# Designing a nanobody against TusB

Our target is the sulfurtransferase complex subunit TusB from Alteromonadaceae: MIIFITTSKSNDVQQRYLRNAETLNIPVILRGNGVYQYSELQNGDFPLYVLADDAVCRGVNCDESDLISHIDVIRFTQQYGKWIVL

Our starting nanobody, numbered sequentially along the chain, is: EVQLVESGGGLVQAGGSLRLSCAASGFTFSNSNWTWYRQAPGKEREWVAAINKDGHILYADSVKGRFTISRDNSKNTVYLQMNSLKPEDTAVYYCNVYFRASRRGSNHYWGQGTQVTVSS

This is the structural model for those sequences.
Amino acid sequence: MIIFITTSKSNDVQQRYLRNAETLNIPVILRGNGVYQYSELQNGDFPLYVLADDAVCRGVNCDESDLISHIDVIRFTQQYGKWIVL
Amino acid sequence: EVQLVESGGGLVQAGGSLRLSCAASGFTFSNSNWTWYRQAPGKEREWVAAINKDGHILYADSVKGRFTISRDNSKNTVYLQMNSLKPEDTAVYYCNVYFRASRRGSNHYWGQGTQVTVSS
């Protein structure tokens, strides 16, 4: 499973999924307005990735090692099979 | 280079047991999180069991009480003990590792998989 975060502010549902991601190695992908959560989430103990176009578009600075392309998103969906958009 | 090699799969009758191993090399194990996934033909890949760097363990409901995940840091190996196997456990089993290196950011790797077949 993959977790897509699309909102600028965290909520209780997101926090429940993020606790599971820490234990289960569930990739967390920030896209859309979700990129604004990067500074809060970048030190979390789960795989964290940011869609580069969305970060650039919004002026959000991210570590280059955390940036991914749309092609990378497709690769993730093929590897994990399921996703949820939060 | 990071390598993950699964082994221990095979053919077993329902009610039997198998022990899967995931041997790893090319990184420091003390700061790594591990998950076993499985994928049956025509189905989505699903998580089965996980053990994180702090020793916290989770199981999928479908395997709870039957499967046990463990790690041996001295051998750089993660294990999945599978007991009371059912035909629905038939799948390719993959190990997956995540670790964050301060210089390289997020590091996420898959093994090639080992086939488990449970006959009725």

Every structure and binding change here is computed, and none has been measured.

## 1. A50E

We begin with A50E, which reduces predicted binding relative to the starting design, our reference. In CDR2, A50 rests against the target's T23 and L24. With glutamate, the model finds no reliable pose, perhaps because a charge is costly beside that leucine. The reference stands.

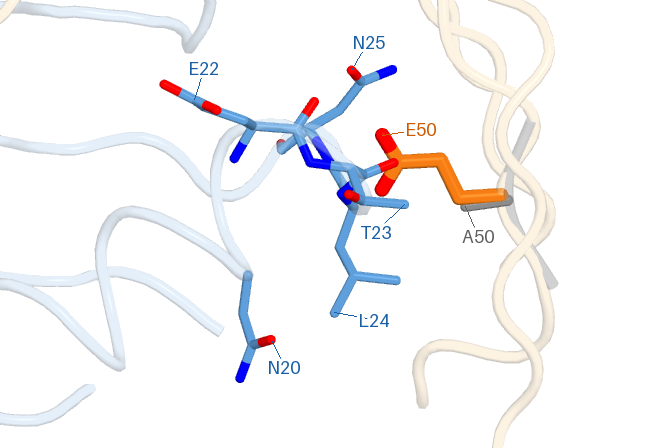
A50E overlaid on the earlier pose near target T23 and L24, with the old side chain gray, the new one orange and target residues blue. Each close-up shows one of several predicted models, with close polar atoms joined by dashes; the text goes by what most predictions agree on, which may be fewer bonds.

## 2. N33L and H56R

With N33L and H56R, the variant looks like a worse binder than the reference in the prediction. N33, in CDR1, hydrogen-bonds through its backbone to target N25, while H56, in CDR2, only grazes target T23. The variant's placement is uncertain, and we cannot tell which mutation is responsible. We keep neither.

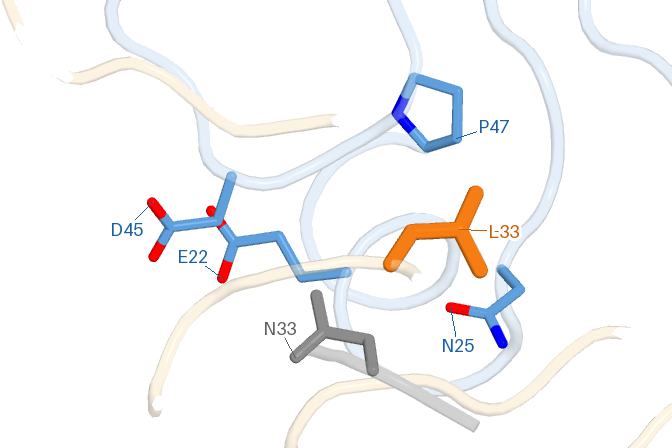
N33L beside target E22, N25, D45 and P47.

## 3. R100K

If we make R100K, the reference is predicted to be roughly matched. In CDR3, arginine forms a salt bridge with target D66; lysine instead hydrogen-bonds to the backbone of target Q42. One polar contact seems to compensate for the other, and we stay with arginine.

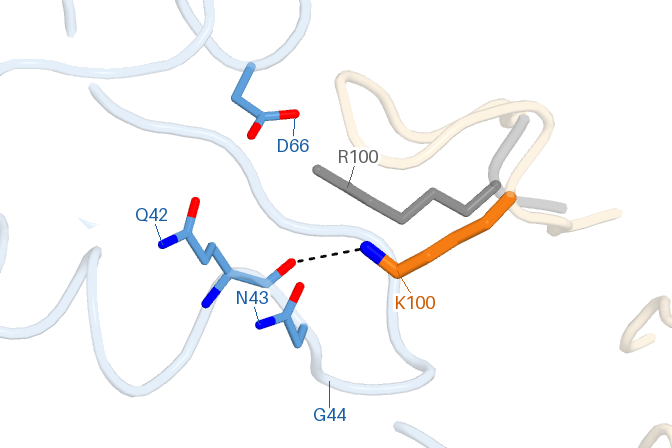
R100K with target Q42, N43, G44 and D66.

## 4. N52R

Taken on its own, N52R is predicted to favor binding. The asparagine in CDR2 hardly reaches target E22 and T23, whereas the longer arginine lies against T23.

The interface also shifts elsewhere. In CDR3, G105 gains a backbone hydrogen bond to target S65, and S106 meets target P47 and bonds to the L48 backbone. Meanwhile, the binder's Y37, E44 and A50 lose their packing against target Y80, G81 and L24, respectively. The benefit may therefore come partly from resettling the whole nanobody. This becomes our reference.

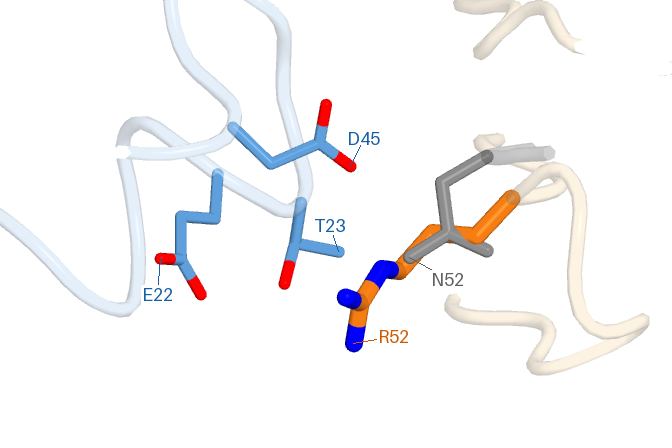
N52R near target E22, T23 and D45.

## 5. V97N and R100Y

Predicted binding after V97N and R100Y falls sharply. In the reference, V97 in CDR3 just brushes target N25, while R100 now reaches both the target's Q42 backbone and D66. Tyrosine cannot form that salt bridge, and asparagine may disturb the base of the loop. With no dependable pose, these remain guesses, and we drop both mutations.

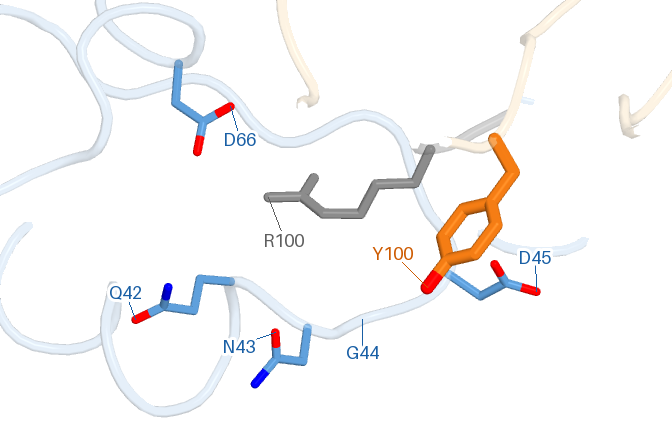
R100Y with target Q42, G44, D45 and D66.

## 6. A50E and R100Y

Combine A50E with R100Y, and the variant looks like a far worse binder in the model. Glutamate replaces an alanine that now only skims target T23, and tyrosine removes the charge facing target D66. No convincing pose emerges. A50E was already unfavorable alone, so we cannot assign the loss to tyrosine. The reference stays.

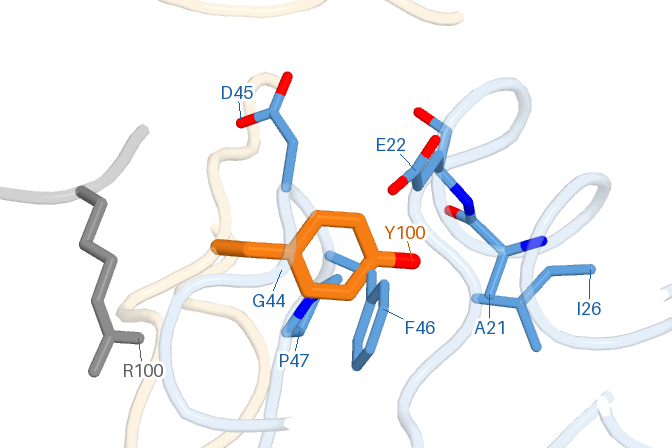
R100Y overlaid on the earlier pose, near target G44, D45, F46 and P47.

## 7. T35H and R100H

If we introduce T35H and R100H, the reference is expected to remain much the better binder. T35, in CDR1, sits lightly against target T23, L24 and N25, where a ring may be too bulky. At position 100, histidine is shorter than arginine and mostly uncharged, a poor partner for target D66. Either could matter, but the model cannot settle on a pose, and we keep neither.

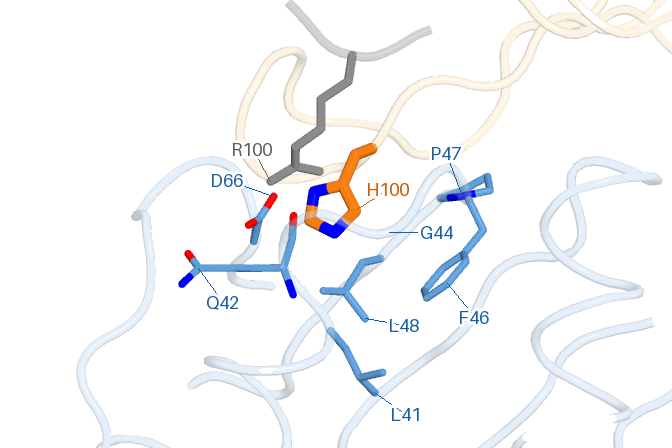
R100H overlaid on the earlier pose, with target Q42, G44, F46 and D66.

## 8. A50F and R52P

Together, A50F and R52P appear to disfavor predicted binding strongly. Both replace CDR2 residues facing target T23. Phenylalanine demands far more room than alanine, while proline removes arginine's reach and constrains the backbone. Crowding or loop distortion is plausible, though we have no trustworthy pose to check. Both are discarded.

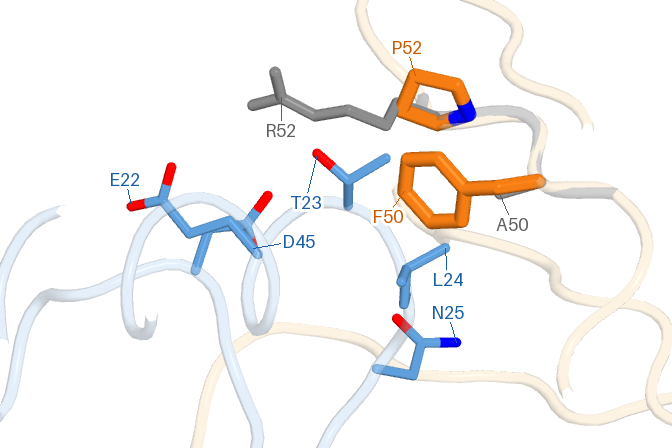
R52P and A50F overlaid on the earlier pose, near target T23, L24 and D45.

## 9. L58Y and S106Q

Predicted binding after L58Y and S106Q improves. In CDR2, tyrosine lies against target T23, as leucine did. In CDR3, glutamine keeps serine's contact with target P47 and its bond to the L48 backbone, trades packing against Y49 for L48, and adds a hydrogen bond to D66. The binder's G105 loses its bond to target S65.

The longer polar side chain is an appealing explanation, but tyrosine may contribute too. We carry both into the new reference.

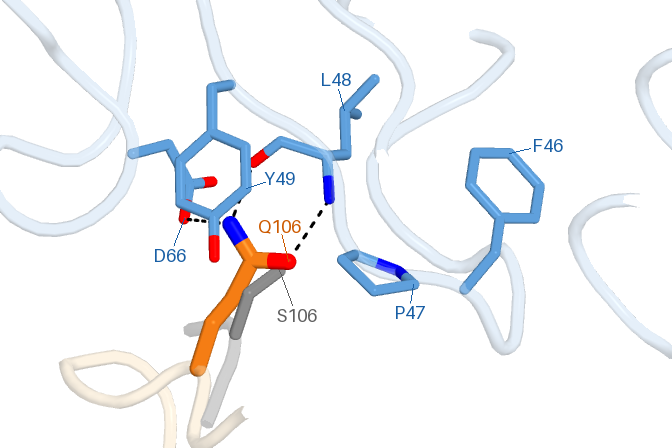
S106Q beside target P47, L48, Y49 and D66.

## 10. N33T

The N33T variant looks like a much worse binder than the reference in the prediction. By now, N33 hydrogen-bonds to target D45 as well as making its backbone bond to N25. Threonine preserves the backbone bond and leans against N25, but loses D45. This suggests that asparagine's reach and amide group matter here, so we retain it.

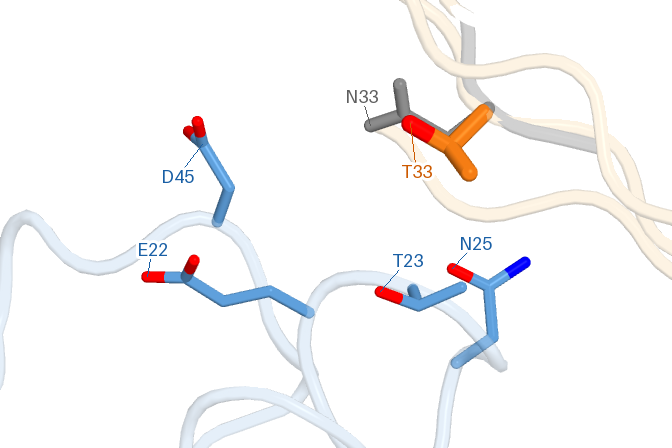
N33T with target E22, T23, N25 and D45.

## 11. S32A, Y98F and H108L

If we make S32A, Y98F and H108L, the reference is predicted to be outperformed. Position 32, in CDR1, has no lasting target contact either way. In CDR3, F98 keeps the packing against target N25, D45, F46 and P47, but loses tyrosine's bond to the F46 backbone. L108 touches only target P47, giving up histidine's contacts with N25 and P27.

Notice that the binder's R100 leaves target D66 and bonds to the backbones of G44 and F46. Perhaps removing the tyrosine hydroxyl makes room for it, though we cannot credit any single mutation. All three enter the reference.

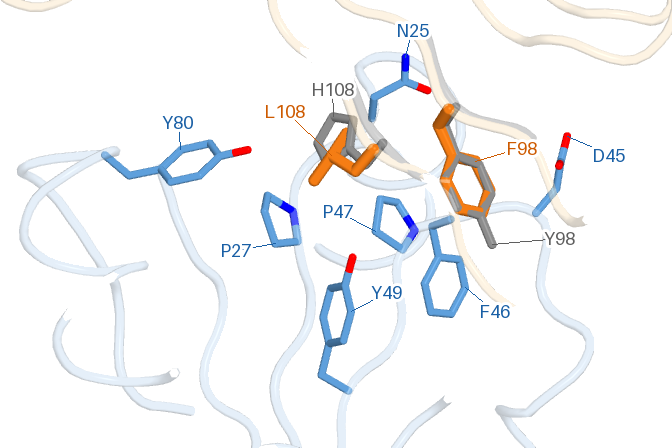
Y98F and H108L with target N25, P27, D45, F46 and P47.

## 12. D54N and R104G

As a pair, D54N and R104G appear neutral for predicted binding. Position 54, in CDR2, has no steady target contact before or after. R104, in CDR3, only brushes target S65, and glycine loses that touch. Both charges seem peripheral, and the reference is unchanged.

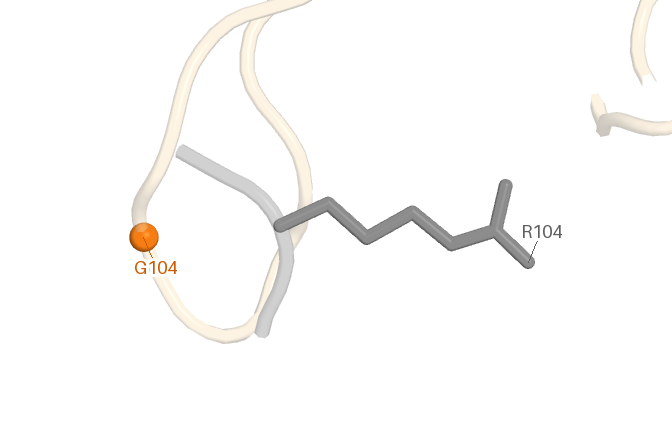
R104G with the old binder overlaid on the new pose and no target residue close enough to draw.

## 13. L108M

Predicted binding after L108M drops sharply. Methionine keeps leucine's contact with target P47 and extends to P27, while the binder's framework E44 gains packing against target K82. These contacts do not explain the loss. Leucine's compact, branched shape may simply fit better, and we keep it.

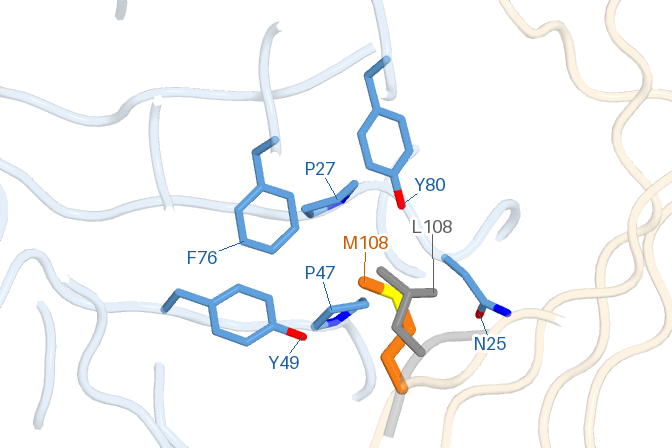
L108M near target P27, P47 and Y80.

## 14. T35N, Y58N and L108Y

With T35N, Y58N and L108Y, the variant looks like a worse binder in the model. N35 stays against target L24 and adds a bond to the T23 backbone, and N58 still touches T23. Y108 spreads across target N25, P27 and P47, bonding to the N25 backbone and Y80. The binder's R100 also meets target N43.

So a richer contact pattern need not be better. Burying polar groups or losing the ring at 58 may outweigh the gains. We keep the reference.

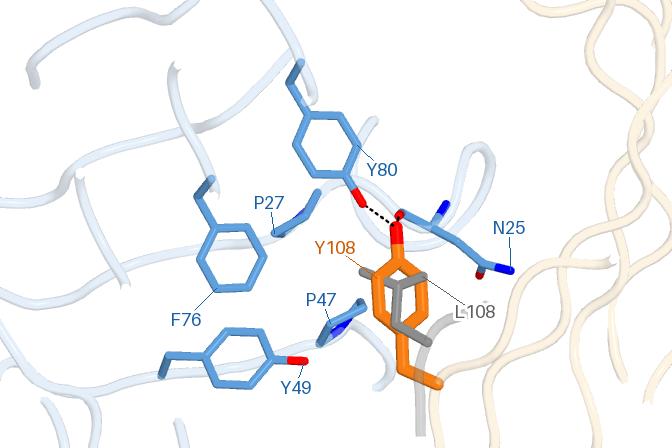
L108Y with target N25, P27, P47 and Y80.

## 15. N33R, W34L and F98L

If we introduce N33R, W34L and F98L, the reference is expected to stay far ahead. The nanobody adopts a different pose. R33 abandons target N25 and D45 for the L48 backbone, Y49 and a salt bridge with D66. Position 98 leaves the target's patch around F46 for Y49 and S65 through I68.

W34 only grazed target N25, and leucine loses that contact, but this tryptophan probably supports CDR1 from within. The new contacts apparently cannot replace the original arrangement, and we keep none of these mutations.

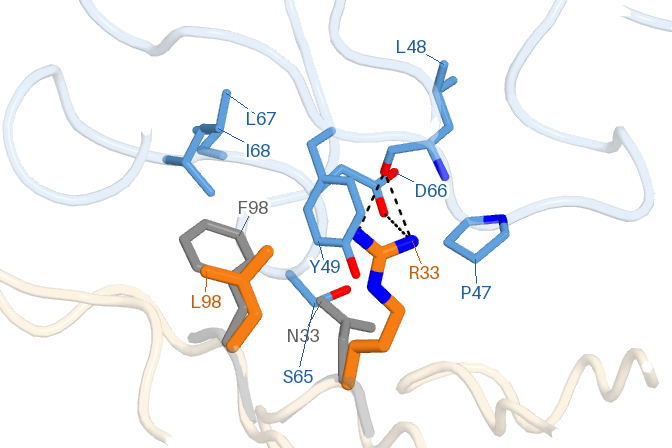
F98L and N33R with the old binder overlaid on the new pose, near target Y49, S65, D66 and I68.

## 16. D54N

Taken on its own, D54N appears neutral for predicted binding. Neither side chain holds a target contact, so removing the charge seems to matter little. This also suggests that R104G was hiding no large effect in variant 12. The reference stands.

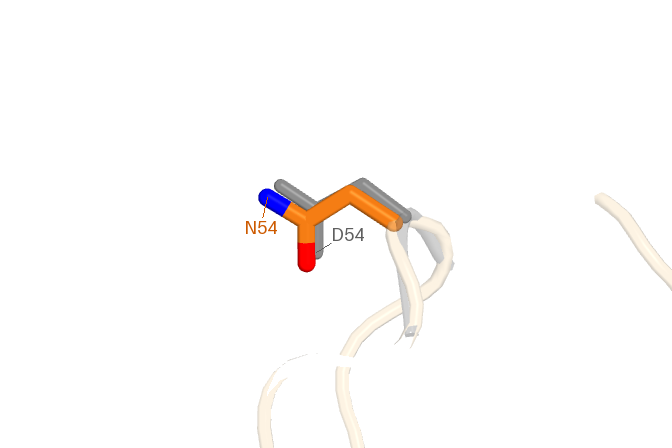
D54N, with no target residue near enough to draw.

## 17. T35M, F98T and G105Y

Predicted binding after T35M, F98T and G105Y is greatly reduced. In the reference, T35 rests against target L24, F98 covers the patch around F46, and G105 skims S65. The mutations remove a central ring and add bulk at two small positions. Any could be harmful, and the pose is too uncertain to say which. We discard them.

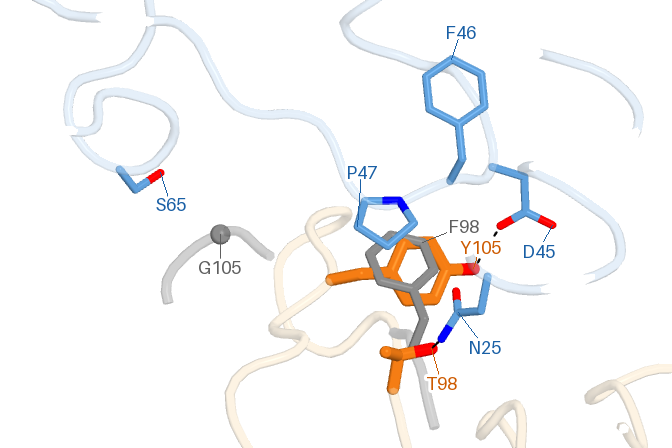
F98T and G105Y with target N25, D45, F46, P47 and S65.

## What this target wants

Our best design is variant 11, carrying S32A, N52R, L58Y, Y98F, S106Q and H108L: EVQLVESGGGLVQAGGSLRLSCAASGFTFSNANWTWYRQAPGKEREWVAAIRKDGHIYYADSVKGRFTISRDNSKNTVYLQMNSLKPEDTAVYYCNVFFRASRRGQNLYWGQGTQVTVSS

It is predicted to bind far better than the starting nanobody, with moderate confidence in the interface.

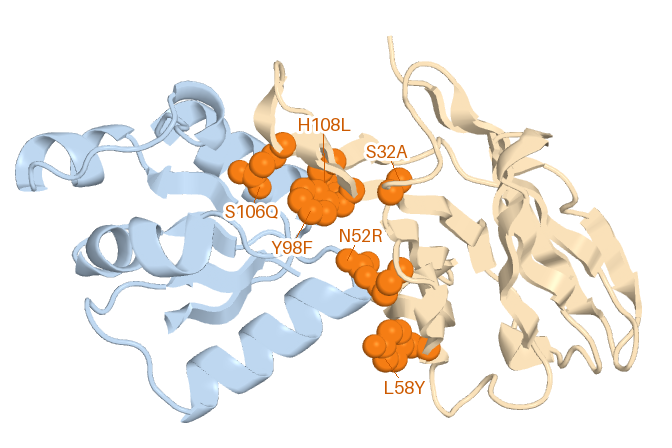
The final complex, with the target pale blue, the binder pale orange and the changed side chains as orange spheres.

The predictions favor polar partners around the target's N25 and D45. The binder's N33 and R52 engage both, K53 pairs with D45, and N96 bonds to N25. Beside them, the target's T23 and L24 take packing from the binder's T35, W47 and Y58.

Around target P47, the predictions favor an aromatic ring at binder position 98 and leucine at 108, although F98 and L108 arrived together. Position 100 suits a long, positively charged side chain that can bond to the target backbone, and Q106 links target L48 and D66. At the edge, framework W110 meets target Y80, and E44 pairs with target K82.

The predictions argue against glutamate at 50, threonine at 33 and methionine at 108. Bulk at 35 or 50 and rings at 100 are also suspect, though tested only in combinations, while the charges at 54 and 104 seem dispensable. Above all, they favor preserving this fit over simply adding contacts.